The target is the acyl carrier protein of malonate decarboxylase from Acinetobacter calcoaceticus. The site considered here is a mostly helical surface with a few adjoining loop residues, and the binder is a helical miniprotein of 94 residues.

The target sequence is: MEKLKFEIQSVPLTLEKAPVICGVVGSGNLEVLVSQHDQADVCQVEVTTSAVGFQHVWQSVLNEFAQRHAVAGLKLQLNDMGATPAVVNLRLSQAISMFKGE

The starting binder sequence is: NRARERRAEADEANLGQPPSAIFELALNLALRVSNNPRAVARDLEDVLYLEAFFTEDPRARRRLRRFAREMGRARSRREVIRVGRRVLRWLRRR

Modelled complex:
Amino acid sequence: MEKLKFEIQSVPLTLEKAPVICGVVGSGNLEVLVSQHDQADVCQVEVTTSAVGFQHVWQSVLNEFAQRHAVAGLKLQLNDMGATPAVVNLRLSQAISMFKGE
Amino acid sequence: NRARERRAEADEANLGQPPSAIFELALNLALRVSNNPRAVARDLEDVLYLEAFFTEDPRARRRLRRFAREMGRARSRREVIRVGRRVLRWLRRR
């Protein structure tokens, strides 16, 4: 297991919402916990992953996601068991939609 | 250059599977986990933008972004599937 931390620039999401959990931890899957964070100008991301050595792919996927979604002010905690980049993107999108009540 | 490096990194994370196989899995997963066609369309729109980001060829990248916009406009499950199949056909010809 590898643990990674990122700070990602994004548009602020100015909502006050309860934390949500989206997805499941399992082979090829991802679980995402979304909560508020103290720093409103960044999105804080913590990744626990079974796939060691992909930090730069995580950085790229998270940066691209944050360019299309307003997530500054949030903390994302990801538990990954080998999800592909496309599945990571799907779970993140689903998690943000759940958080926003959409 | 940086586009080539990004594509190589994506290929490694995908264990060398072709983009058509990766997108087909994403399409099937998105349709399976949600009955809300607007949510599925938005999720797949993002997947297509991500694939465009990892695509080195500028013409292919523009085409993928066009597909992403088409997917984002889908309003029904049938429309999602129709766009998704067009994407798969295009990816398989490349």

One side of the site is formed by the target helix that runs through H56, V57, S60, V61, E64, F65 and R68, flanked by the loop residues F54 and H69. The other begins at T84, continues along a helical stretch from P85 to S97, and extends to the loop residue E102. Every structure and binding outcome described below is computed, and none has been measured. Each variant is compared with the baseline, meaning the best design so far. At the outset this is the starting binder, which cannot be placed on the target with confidence.

The variant D43H/F53D leaves predicted binding unchanged. Both mutations lie in the binder's third helix, where one removes a carboxylate and the other puts one in place of an aromatic ring. Neither the variant nor the baseline docks reliably, so there are no contacts to interpret, and the mutations are dropped.

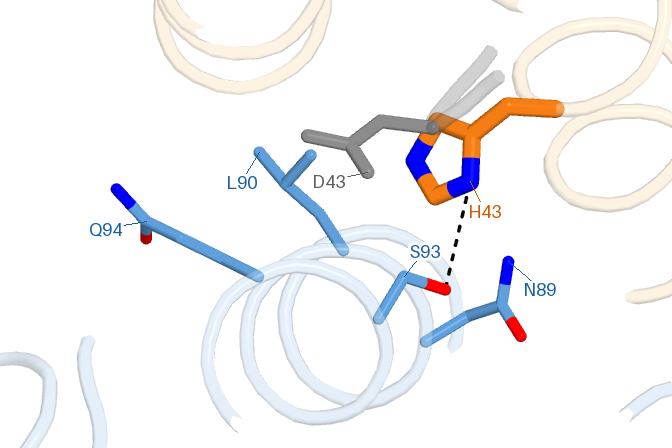
Binder mutation D43H, with the old side chain in gray, the new one in orange and target residues N89, L90, S93 and Q94 in blue. Throughout, dashed lines are the polar contacts of just the one model drawn; the text goes by what most predictions agree on, which may be fewer bonds.

With N14L/F54S, predicted binding is again unchanged. The binder's first helix gains a hydrophobic side chain, while its third trades a large ring for a small hydroxyl group. The binding mode remains undefined, and the starting sequence is kept.

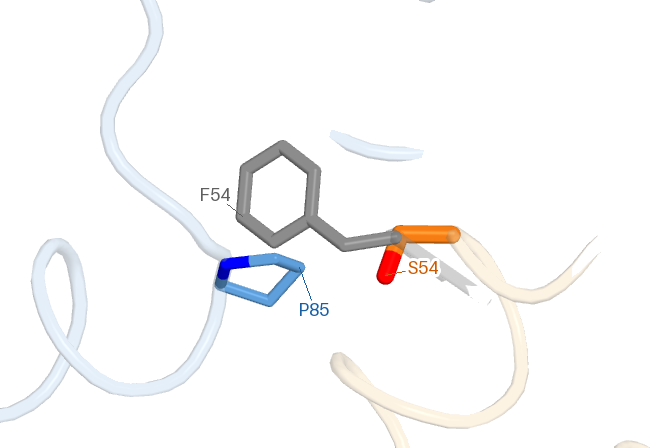
Binder mutation F54S near target P85, with the old binder superimposed on the new pose.

Y49D/L50I gives predicted binding as poor as the baseline's. These neighbors in the binder's third helix become a short acid and a β-branched isomer of leucine, both generally less suited to a helix than the residues they replace. No dependable complex emerges, and neither mutation is retained.

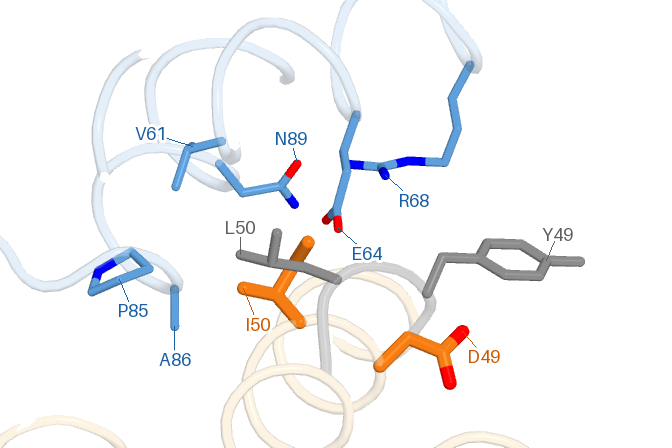
Binder mutations Y49D/L50I with target residues V61, E64, R68, P85, A86 and N89.

For E9T/N14H, predicted binding is likewise unchanged. The pair removes a negative charge from the binder's first helix and exchanges an amide for an imidazole, keeping both positions polar. Placement on the target is still uncertain, so the baseline stands.

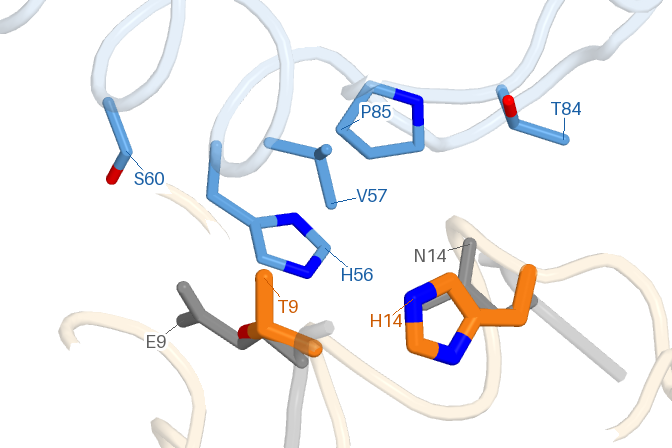
Binder mutations E9T/N14H with target residues H56, V57, S60, T84 and P85.

The A13I/V47I variant makes no difference to predicted binding. It enlarges hydrophobic side chains in the binder's first and third helices. Extra bulk can help where there is a gap to fill, but here it yields no credible interface, and the pair is set aside.

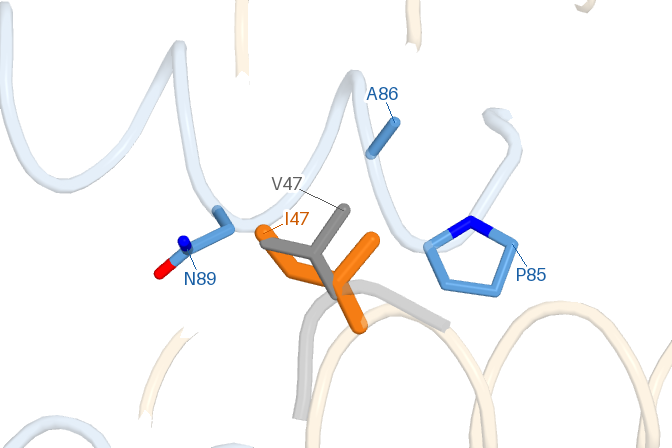
Binder mutation V47I beside target P85, A86 and N89, with the old binder overlaid on the new pose.

Predicted binding is also unchanged by A26I/F53H. A bulky branched residue enters the binder's second helix, and a ring in its third becomes smaller and more polar. As the baseline is itself not reliably docked, such a tie says little about what either position prefers. The starting sequence remains in place.

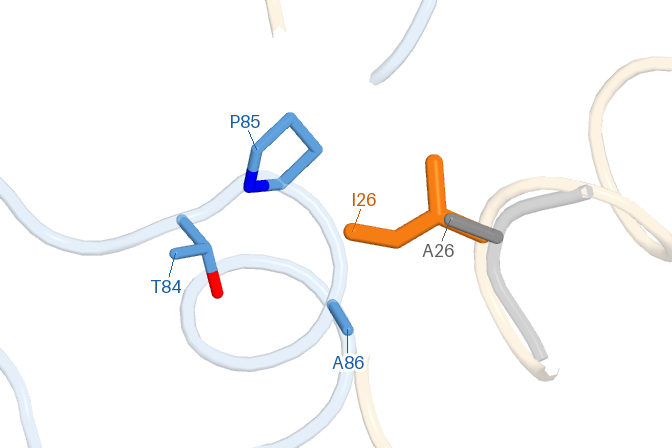
Binder mutation A26I beside target T84, P85 and A86, with the old binder aligned to the new pose.

With L25E/A39L, predicted binding is greatly improved. The binder now adopts a well-defined position, in which E25 of its second helix rests against target V87, and L39 of its third helix grazes target S97 and E102. These modest contacts do not explain so large a change. Removing an exposed leucine may disfavor competing orientations, or the new leucine may help seat the third helix, but the effects cannot be separated. Both mutations enter the baseline.

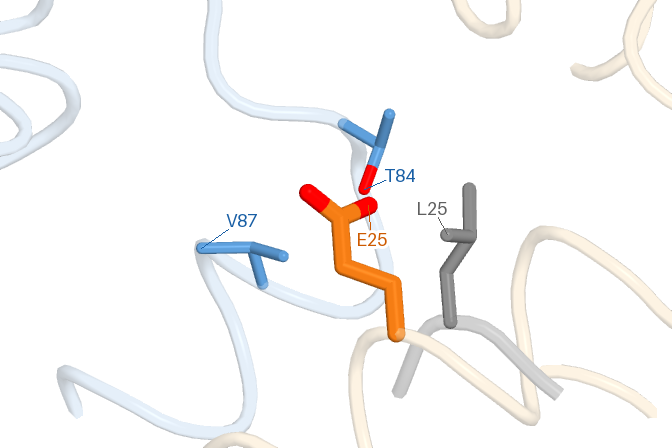
Binder mutation L25E with target residues T84 and V87.

I22Y/D43F makes predicted binding much weaker. In the baseline, I22 of the binder's second helix lies against target T84, while binder D43 contacts target L90 and hydrogen bonds to S93. With aromatic residues at both positions, the complex is no longer modelled with confidence. Phenylalanine cannot supply that hydrogen bond, and either ring may be too large for the space available. The variant is discarded.

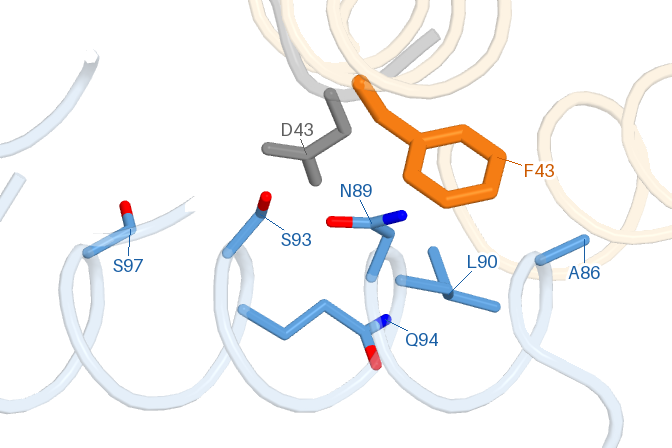
Binder mutation D43F among target residues A86, N89, L90, S93, Q94 and S97.

Predicted binding is reduced in A26V/D46E. Binder A26 only brushes target A86 and L90, whereas valine packs against both, and binder V47 also gains contact with A86. In the third helix, however, D46 sits against target R68 and H69, forming a salt bridge to the former and a hydrogen bond to the latter. Glutamate keeps the H69 interactions but loses R68. Elsewhere, binder A13 leaves target V57, and binder R42 loses its hydrogen bond to S97 and its salt bridge to E102. The longer acid plausibly fits this polar patch less well and shifts the binder, and the pair is not adopted.

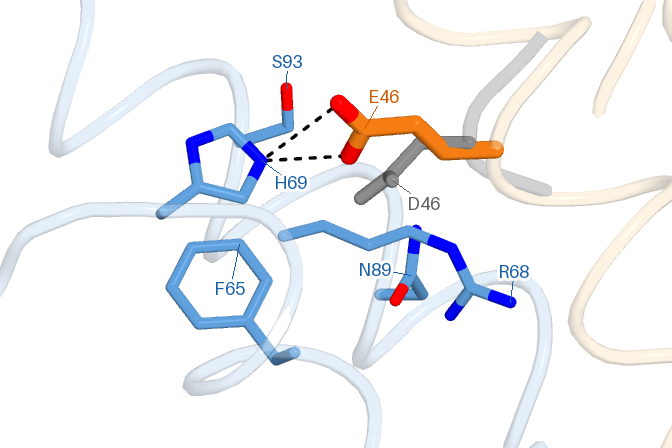
Binder mutation D46E with target residues F65, R68, H69, N89 and S93.

For A26V/D43Q, predicted binding is stronger. Binder V26 now fits against target A86, V87 and L90, a nonpolar patch that alanine scarcely reaches. At binder position 43, glutamine exchanges the aspartate's L90 contact and S93 hydrogen bond for packing along S93 and Q94. Binder D46 takes over as the hydrogen-bond partner of S93, although R42 loses its bond to target S97. Fuller hydrophobic packing is a reasonable explanation, but neither mutation is tested alone. Since A26V also occurs in the preceding variant, D46E becomes the likelier cause of that loss. A26V/D43Q is carried forward.

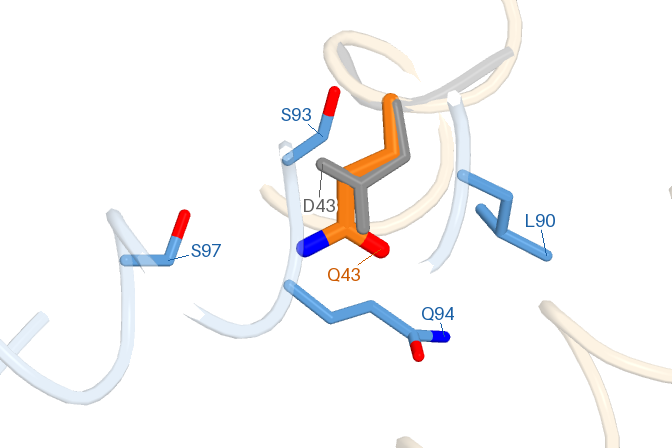
Binder mutation D43Q with target residues L90, S93, Q94 and S97.

A13V/V26I sharply reduces predicted binding. In the baseline, A13 of the binder's first helix nestles among target F54, V57 and P85, and V26 already meets A86, V87 and L90. Enlarging both leaves no reliable docking arrangement. The likely inference is that at least one of these positions has no room to spare, so that even a conservative hydrophobic substitution holds the helices apart. The baseline keeps A13 and V26.

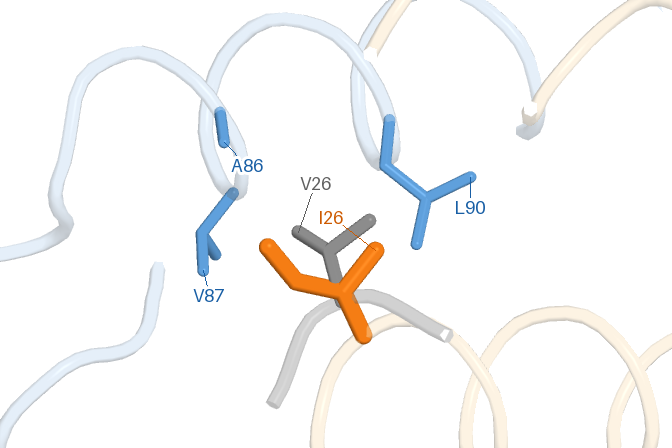
Binder mutation V26I facing target residues A86, V87 and L90.

With E9Y/Q43K, predicted binding is far weaker. Binder E9 touches target H56, and tyrosine extends this contact to V57. Lysine at position 43 retains the glutamine's contacts with target S93 and Q94 and adds L90, while binder V33 settles against Q94. Against these gains, binder V26 loses V87, A30 loses L90, and D46 loses its hydrogen bond to S93. Binder R32 also comes close to target R91, a charge of the same sign. A long cationic side chain may disturb the center of an interface bordered by target arginines, although this variant alone cannot assign the blame. It is rejected.

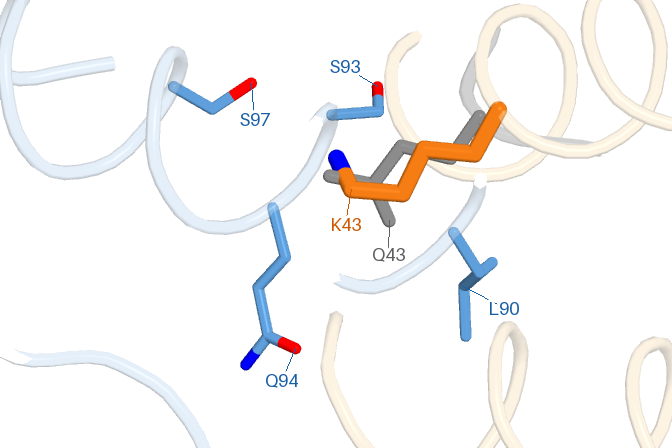
Binder mutation Q43K with target residues L90, S93, Q94 and S97.

The pairing E9Y/V33D improves predicted binding. Y9 again covers target H56 and V57. In the binder's second helix, V33 makes only glancing contact with target R91 and Q94, whereas aspartate forms a salt bridge with R91 and a hydrogen bond to Q94. Binder Q43 gives up its contact with Q94. Binder R32 approaches R91 here too, but the neighboring acid may now offset the repulsion. E9Y is thus compatible with a gain, and the contrast with E9Y/Q43K suggests a cost from K43, a benefit from D33, or both. Y9 and D33 join the baseline.

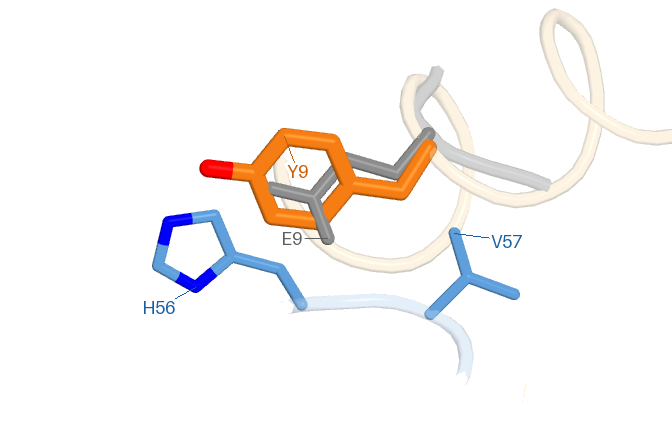
Binder mutation E9Y with target residues H56 and V57.

Q43D/Y49E leaves predicted binding essentially unchanged. Restoring aspartate at binder position 43 preserves the L90 contact that glutamine makes in this baseline and recovers the hydrogen bond to target S93. Binder D46 loses its own bond to that serine, while R42 regains one to target S97. At binder position 49, glutamate lies against target R68 as tyrosine does, with no salt bridge despite the opposite charges. The exchanges appear to balance, and the baseline is retained.

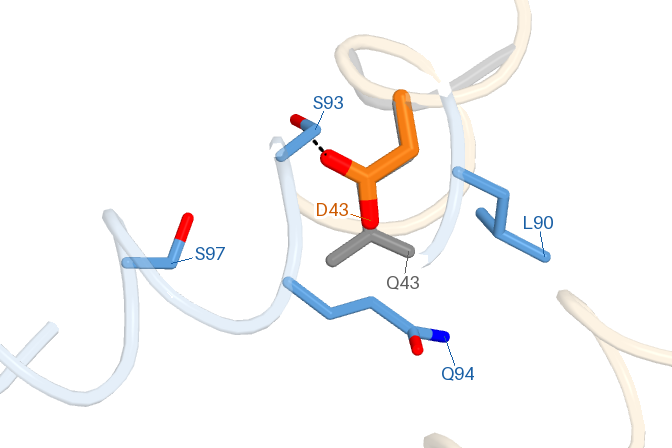
Binder mutation Q43D with target residues L90, S93, Q94 and S97.

The best design of the series is therefore E9Y/L25E/A26V/V33D/A39L/D43Q, which has a confidently modelled interface and far stronger predicted binding than the start.

Its sequence is: NRARERRAYADEANLGQPPSAIFEEVLNLALRDSNNPRLVARQLEDVLYLEAFFTEDPRARRRLRRFAREMGRARSRREVIRVGRRVLRWLRRR

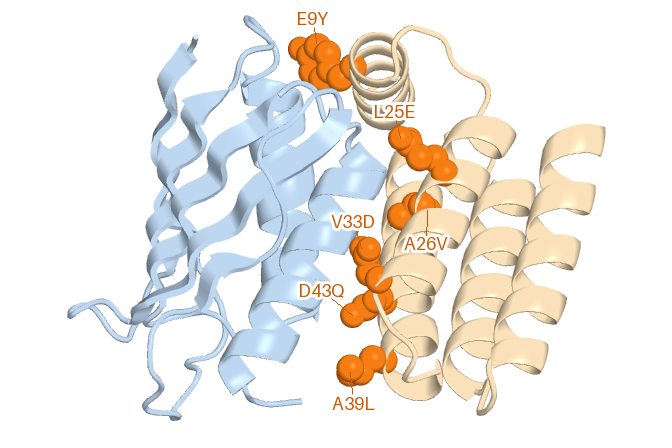
The final complex, with the target in pale blue, the binder in pale orange and the side chains that differ from the start as orange spheres.

Taken together, the predictions favor a binder with a closely fitted hydrophobic center. Binder V26, L29, A30 and V47 gather around target L90, with I22 on T84 and a small residue, A13, against F54, V57 and P85. Binder L50 reaches target V61, P85 and N89, and the aromatic side chains of binder Y9, F53 and F54 line the target helix from H56 to E64. Several of these roles rest on the modelled structure alone. E25 and L39 are worth keeping as a pair, since a defined interface first appears with them, though their contacts do not show why.

Around this center, the predictions favor complementary charges: a short acid at binder position 33 for target R91 and Q94, another at 46 for R68, H69, N89 and S93, and arginine at 42 for E102. Position 43 accommodates either glutamine or aspartate. The changes to avoid, each seen only alongside another mutation, are aromatic rings at 22 and 43, lysine at 43, a longer acid at 46, and bulk beyond alanine at 13 and valine at 26.